Designing a minibinder against a YtkA-like domain-containing protein

The target is a YtkA-like domain-containing protein, or possibly one domain of it.

Target sequence: MKLKFALLALALLLPSAAAHDTVNAGNAALEWHTDTNEKLQVDADTTLTLTLRVGERVLKAAECRCTLLLYPGAVSPRVRPSVLKTDTDADGNLTAVITVDKPGPYALVVDGRPLKLTDFAPFRATLNLTAAEDVYNN

Starting binder sequence: DEEERRYDALVKRDAPALVREALAAVAKEMGGQEVLTEVVERRVKPIAKRWLKEKGLGDEYVNDLSRKLFDAVAAELQ

This is the structural model for those sequences.
């Protein structure tokens, strides 16, 4: 069953990718994944999933007034980012669907704020994302 | 570029006064109650807009300055 061996090899590659999928910002740690090989698929929807931790506590999406701002290239105060619509998956994680029309680098800013100012320290993290026309062959 | 450098320098110079103004507005609205994030967000934006207009800077900086003021106010209140 040659197809089963190819799928197993791909699955083994996926478990080790998490080593650099974590971004820290002060007391916050964000683990992120996309459904398109940890990249953005040009001209198609990519689902981003975020797992949020502040201190030792895992935050559910509902506990965060999270804003996701997508910049082409680098963050700039003069550039107007795309504000992404967010949602919550079945596990309570934060999700967003991203569609871009150009390959290359993007910066995704995650601005996390509590409902009450004392619930956790606000955080701001930047994810460096790459958009590709073929997310599996680059 | 030169405009962004000017913006950054002016913000660094004037931020303490802007934060003081924002803290006063938040304290007045909350009246001793536990501070809500949405109140800080709502109070910093008009301060940012007014200051940018005074400095001859465009509306494209409103979100960046509002965020910076929010961060500074939140740090004072943590």
């Amino acid at each position: 069953m040659k197809l089963k061996f190819a799928l197993l090899a791909l699955a083994l590659l996926l478990p080790s990718a998490a080593a650099h999928d974590t971004v820290n910002a002060g007391n916050a740690a964000l683990e992120w994944h996309t459904d398109t090989n940890e990249k953005l698929q040009v001209d198609a929807d990519t689902t981003l999933t975020l797992t949020l931790r502040v201190g030792e506590r895992v935050l559910k999406a509902a506990e965060c007034r999270c804003t996701l701002l997508l910049y082409p290239g680098a963050v700039s105060p003069r550039v107007r980012p795309s504000v992404l619509k967010t949602d919550t998956d079945a596990d309570g994680n934060l999700t967003a669907v991203i569609t871009v029309d150009k390959p290359g680098p993007y910066a995704l800013v995650v601005d996390g704020r509590p409902l009450k100012l004392t619930d956790f320290a606000p955080f701001r993290a930047t994810l460096n994302l790459t958009a590709a026309e073929d997310v599996y062959n680059n | 570029d030169e405009e962004e450098r000017r913006y950054d320098a002016l913000v660094k110079r004037d931020a303490p006064a802007l934060v003081r103004e924002a803290l006063a507005a938040v304290a007045k609205e909350m009246g001793g109650q536990e501070v809500l994030t949405e109140v800080v967000e709502r109070r910093v934006k008009p301060i940012a807009k007014r200051w940018l207009k005074e400095k001859g800077l465009g509306d494209e900086y409103v979100n960046d300055l509002s965020r910076k003021l929010f961060d500074a106010v939140a740090a004072e209140l943590q």

Every structure and every effect on binding described here is computed, and none is measured.

Q: The first trial mutates phenylalanine 70 to valine, in the binder's third helix. How does the design respond?

A: Predicted binding is much weaker. The ring of Phe70 rests against the target's Arg113, Leu117 and Pro122, and with valine the binder can no longer be placed reliably. Valine is probably too short to span that surface. The starting design remains the parent sequence, the one on which new mutations are made.

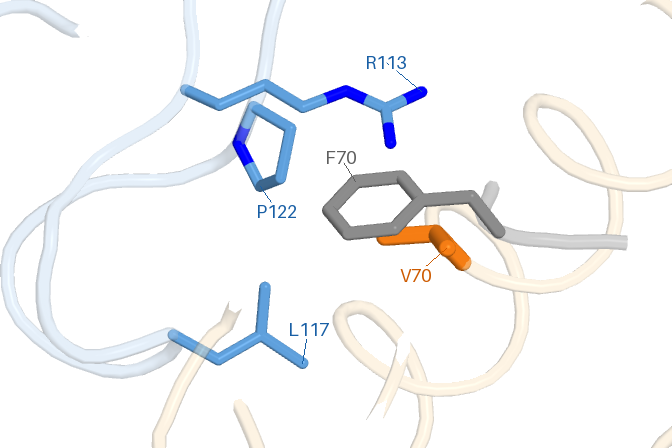
Phenylalanine 70 to valine, with the old side chain in gray, the new one in orange and the target's Arg113, Leu117 and Pro122 in blue. In every panel, a dashed line is a polar contact in that particular model; the discussion ignores those that don't recur across predictions.

Q: What happens on changing aspartate 64 to glutamine, in the same helix?

A: The mutation is predicted to be tolerated, with no real gain. Asp64 lies against the target's Pro77, whereas glutamine finds no lasting partner. The binder's Glu4 also loses its hold on target residues Ser76, Pro77 and Arg78. These contacts seem to matter little, and the parent sequence is unchanged.

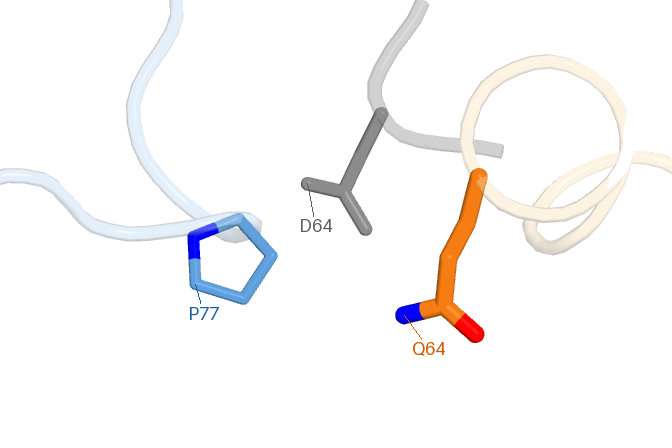
Aspartate 64 to glutamine, beside the target's Pro77.

Q: What does glutamate 41 to aspartate do in the second helix?

A: It is predicted to weaken binding. Glu41 forms salt bridges with the target's Arg65 and Arg113, and also lies along Arg113. Aspartate keeps only the bridge to Arg113, while the binder's Glu4 loses its hydrogen bond to target Ser76. Aspartate has the same charge but is one carbon shorter, so reach is the likely issue. Glutamate stays.

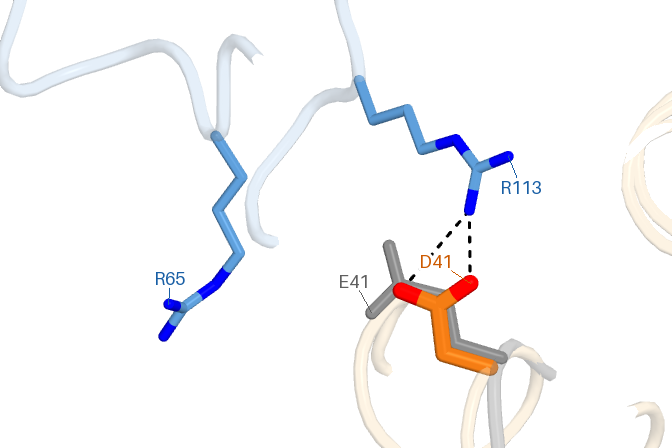
Glutamate 41 to aspartate, with the target's Arg65 and Arg113.

Q: How does glutamate 60 to tyrosine fare in the third helix?

A: Predicted affinity is about the same. Glu60 leans on the target's Arg78 and forms a salt bridge with it, while tyrosine only grazes Pro77 and Arg78. The binder's Glu3 and Glu4 also give up contacts with that target loop. The salt bridge appears dispensable, but tyrosine brings no benefit and is not kept.

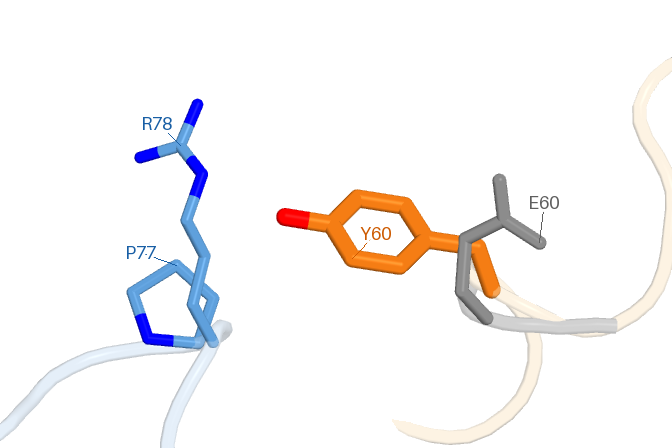
Glutamate 60 to tyrosine near the target's Pro77 and Arg78, with the old binder laid onto the new pose.

Q: What follows from threonine 37 to tyrosine, in the second helix?

A: The modelled interface deteriorates sharply. Thr37 sits against the target's Arg65 and Arg113, hydrogen bonds to the backbone of Pro114, and pairs its own backbone with that of Leu115. The tyrosine variant has no dependable binding position. Where two backbones come this close, there is probably little room for a large ring. Threonine is retained.

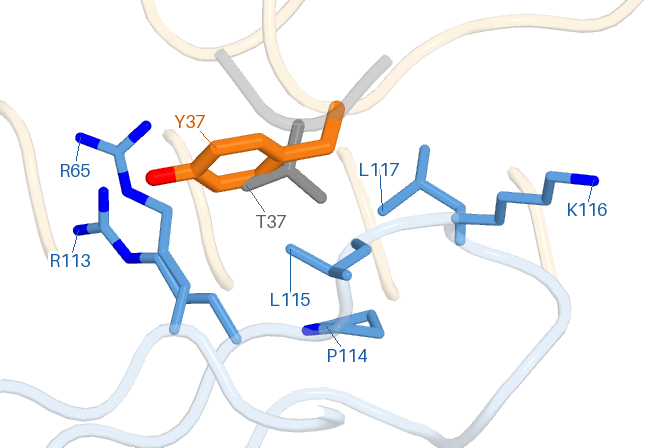
Threonine 37 to tyrosine, with the target's Arg65 and the stretch from Arg113 to Leu117.

Q: Back in the third helix, what is the effect of glutamate 60 to arginine?

A: Predicted binding is essentially unchanged. The salt bridge to the target's Arg78 disappears, arginine makes no consistent contact, and the binder's Glu3 and Glu4 again lose contacts with that loop. Since even a charge reversal passes, this position probably contributes little. The parent sequence keeps glutamate.

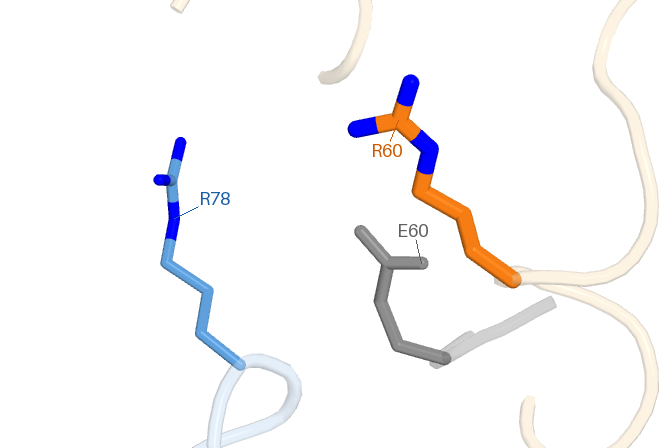
Glutamate 60 to arginine, with the target's Arg78.

Q: What about alanine 74 to glutamate, further along that helix?

A: This is predicted to be very damaging. Ala74 touches the target's Leu117, and with glutamate the model cannot settle on a complex. A longer, charged side chain would likely crowd the leucine and have to shed water beside a nonpolar surface. Alanine stays.

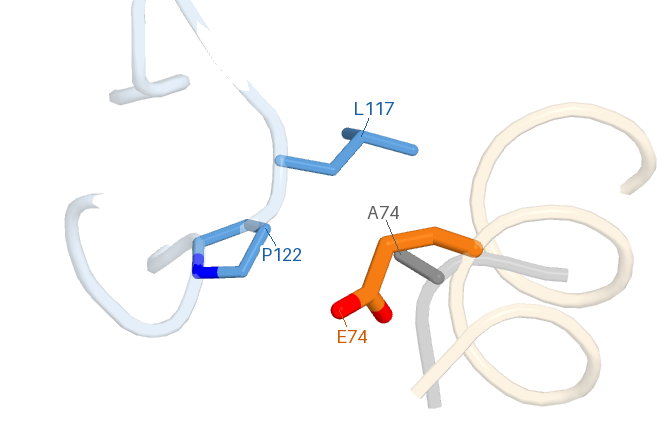
Alanine 74 to glutamate, with the target's Leu117 and Pro122.

Q: How does the design take valine 35 to threonine, in the loop before the second helix?

A: Predicted affinity falls steeply. Val35 nestles against the target's Leu117, and their backbones share a hydrogen bond. With threonine, the binder's placement becomes uncertain. The two side chains have nearly the same shape, but threonine has a hydroxyl in place of a methyl, which suggests that this spot needs to be nonpolar. The mutation is dropped.

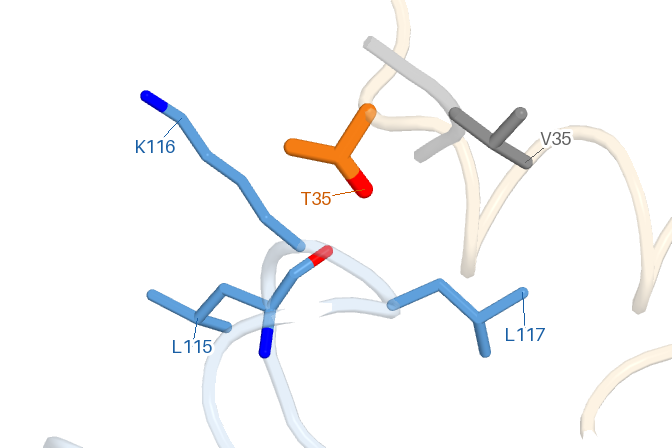
Valine 35 to threonine near the target's Leu115, Lys116 and Leu117, with the variant laid onto the earlier design's pose.

Q: What comes of phenylalanine 70 to methionine?

A: It is predicted to weaken binding greatly. No trustworthy arrangement replaces the one in which Phe70 meets the target's Arg113, Leu117 and Pro122. Methionine is hydrophobic and longer than valine, so those properties alone seem insufficient, and the flat, rigid ring may be what counts. Phe70 remains.

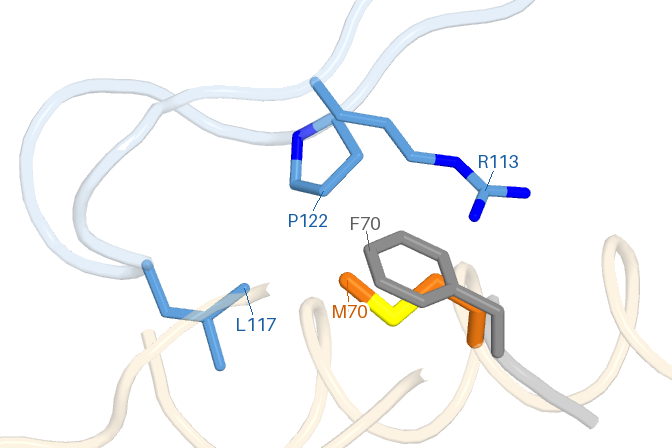
Phenylalanine 70 to methionine, with the target's Arg113, Leu117 and Pro122.

Q: In the second helix, what happens with valine 40 to tryptophan?

A: Predicted binding is far weaker. Val40 only brushes the target's Leu117, yet the tryptophan variant yields no convincing complex. Losing so light a contact hardly explains that. The bulky ring may instead crowd the leucine or disturb the binder's own helices. Valine is kept.

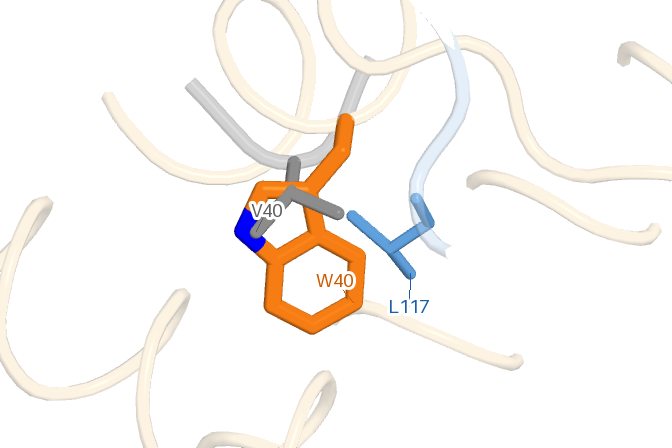
Valine 40 to tryptophan, with the target's Leu117.

Q: And phenylalanine 70 to glutamate?

A: The modelled interface deteriorates severely, and again the binder has no reliable position. Glutamate could in principle pair with the target's Arg113, but it offers little to the nonpolar Leu117 and Pro122. As with valine and methionine, losing the aromatic ring is the likely cause. The parent sequence is still the starting design.

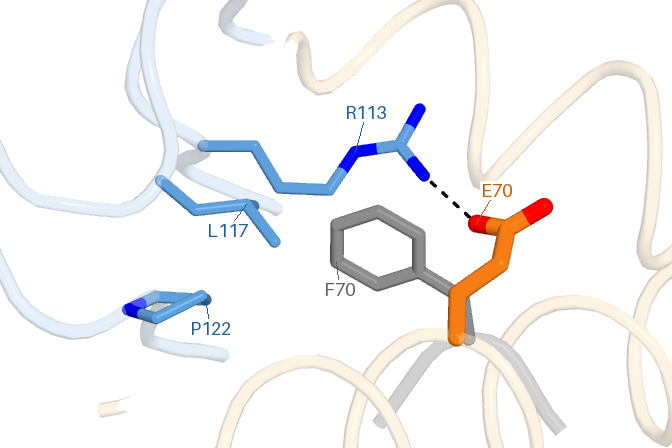
Phenylalanine 70 to glutamate, with the target's Arg113, Leu117 and Pro122.

Q: What does arginine 67 to lysine do in the third helix?

A: Predicted affinity falls. Arg67 lies against the target's Arg124 despite their matching charges, whereas lysine holds no regular contact. The binder's Gln78 picks up target Ala121, but its Asp1 and Glu3 lose salt bridges to target Arg78, and its Glu4 loses the bond to target Ser76. Lysine may keep the drawback of a positive charge without arginine's compensating contact. It is not carried forward.

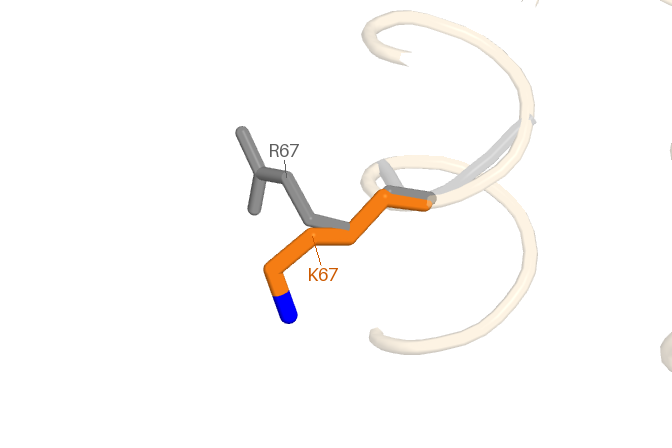
Arginine 67 to lysine, with the old binder laid onto the new pose and no target residue close enough to be drawn.

Q: One turn along the helix, how does aspartate 71 to phenylalanine fare?

A: It is predicted to strengthen binding greatly. Asp71 has no stable partner on the target, while the new ring settles against Asp111, Pro122, Phe123 and Arg124, mostly strand residues. The binder's Ala74 also gains contact with target Pro122, although its Thr37 and Glu41 no longer press against target Arg65 and Arg113, respectively. The gain probably comes from covering an unused surface next to the binder's Phe70. This variant becomes the parent sequence.

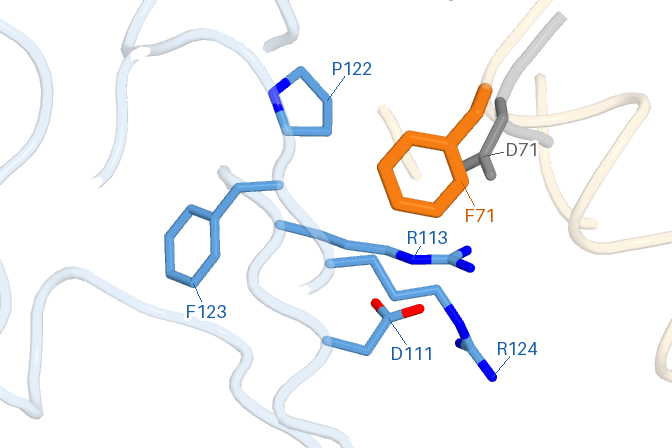
Aspartate 71 to phenylalanine, with the target's Asp111, Arg113, Pro122, Phe123 and Arg124.

Q: On this new parent, what is the effect of threonine 37 to lysine?

A: The mutation is predicted to be highly damaging. Thr37 touches the target's Arg113 and hydrogen bonds with the backbone at Pro114 and Leu115, while the lysine variant cannot be docked with any certainty. Like tyrosine, lysine is probably too large here, and its charge may also be unwelcome beside the arginine. Threonine stays.

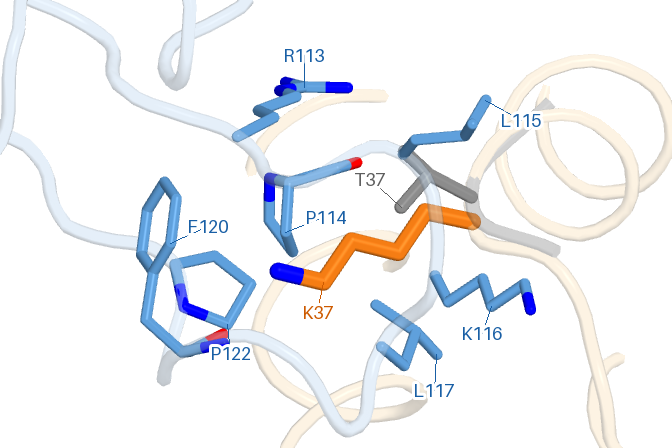
Threonine 37 to lysine near the target's Arg113 to Leu117, Phe120 and Pro122, with the variant laid onto the earlier design's pose.

Q: What happens on changing phenylalanine 71 to leucine?

A: Predicted binding is much weaker. Where phenylalanine covers the target's Asp111, Pro122, Phe123 and Arg124, leucine just skims Pro122. Contacts gained between binder Glu41 and target Arg113, and between binder Phe70 and target Leu117, do not compensate. This patch seems to need a broad ring as well as hydrophobicity, and Phe71 is retained.

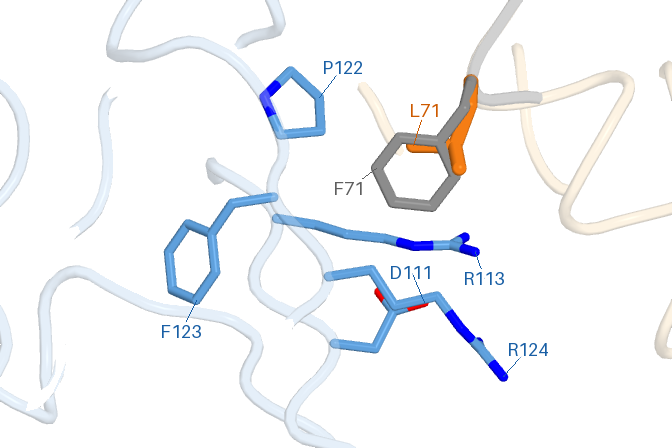
Phenylalanine 71 to leucine, with the target's Asp111, Arg113, Pro122, Phe123 and Arg124.

Q: In the loop before the second helix, what follows from glutamate 34 to tryptophan?

A: Predicted affinity drops sharply. Glu34 forms a salt bridge with the target's Lys116 and a hydrogen bond with Thr118, while tryptophan simply rests against Lys116. The contacts alone do not establish the cause, but so large a ring may unsettle the loop that holds the binder's Val35. The parent sequence stands.

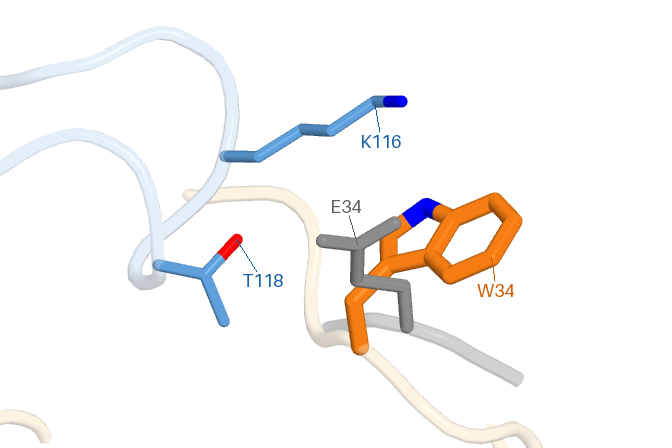
Glutamate 34 to tryptophan, with the target's Lys116 and Thr118.

Q: How does the design respond to arginine 67 to aspartate?

A: The modelled interface improves. Arg67 places a positive charge next to the target's Arg124. Aspartate keeps contact with that residue and forms salt bridges with both Arg124 and Arg113. It also comes near the target's negative Asp111, but the attraction apparently outweighs that cost. Together with the lysine trial, this suggests that the site prefers a negative charge. Asp67 joins Phe71 in the parent sequence.

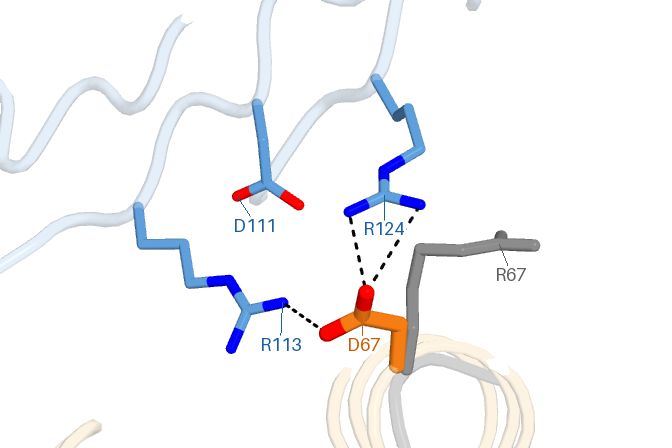
Arginine 67 to aspartate, with the target's Asp111, Arg113 and Arg124.

Q: What comes of glutamate 34 to proline?

A: This is predicted to be advantageous. Proline gives up the salt bridge to the target's Lys116 and the hydrogen bond to Thr118, touching both only lightly. It also removes a negative charge near target Asp119, and the binder's Glu4 gains a salt bridge to target Arg78. Relief of repulsion or a stiffer loop could explain the gain. Tryptophan loses the same bonds and charge, so its poor showing more likely reflects bulk or loop shape. Proline is carried forward.

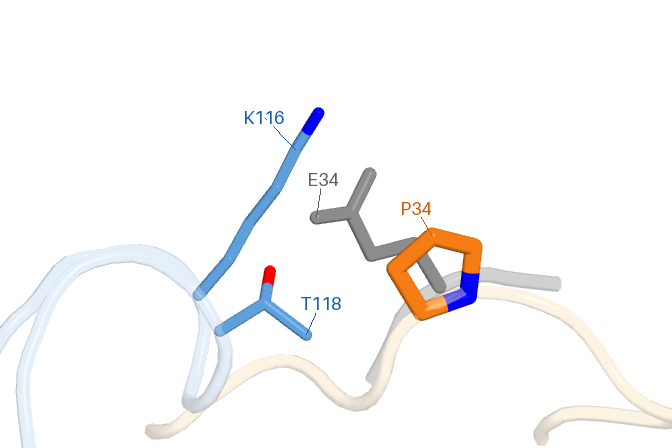
Glutamate 34 to proline, with the target's Lys116 and Thr118.

The best design overall combines glutamate 34 to proline, arginine 67 to aspartate and aspartate 71 to phenylalanine. Its interface is modelled with confidence, and its predicted binding is much stronger than that of the starting design.

Final binder sequence: DEEERRYDALVKRDAPALVREALAAVAKEMGGQPVLTEVVERRVKPIAKRWLKEKGLGDEYVNDLSDKLFFAVAAELQ

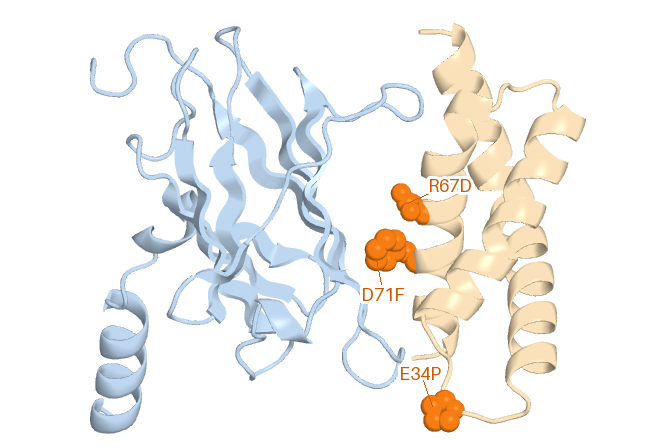
The whole final complex, with the target in pale blue, the binder in pale orange and the side chains that differ from the start as orange spheres.

What this target appears to want most is close coverage of the surface around its Arg113, Leu117 and Pro122. The predictions favor phenylalanine at binder positions 70 and 71, with the latter extending to the target's Phe123 and Arg124. They favor small, nonpolar side chains by the target's Leu117, namely valine at binder positions 35 and 40 and alanine at 74. A compact threonine suits position 37, where the binder meets the target's backbone, and proline is the preferred residue among those tried at 34.

Around that core, the predictions favor acids facing the target's arginines: glutamate at binder position 41, long enough to reach Arg65 and Arg113, and aspartate at 67, between Arg113 and Arg124. Binder positions 60 and 64, facing the target's Pro77 and Arg78, look more forgiving. The changes to avoid, on these predictions, are losing either aromatic ring, adding bulk at 34, 37 or 40, putting polar or charged groups at 35 or 74, shortening the acid at 41, and leaving a positive charge at 67.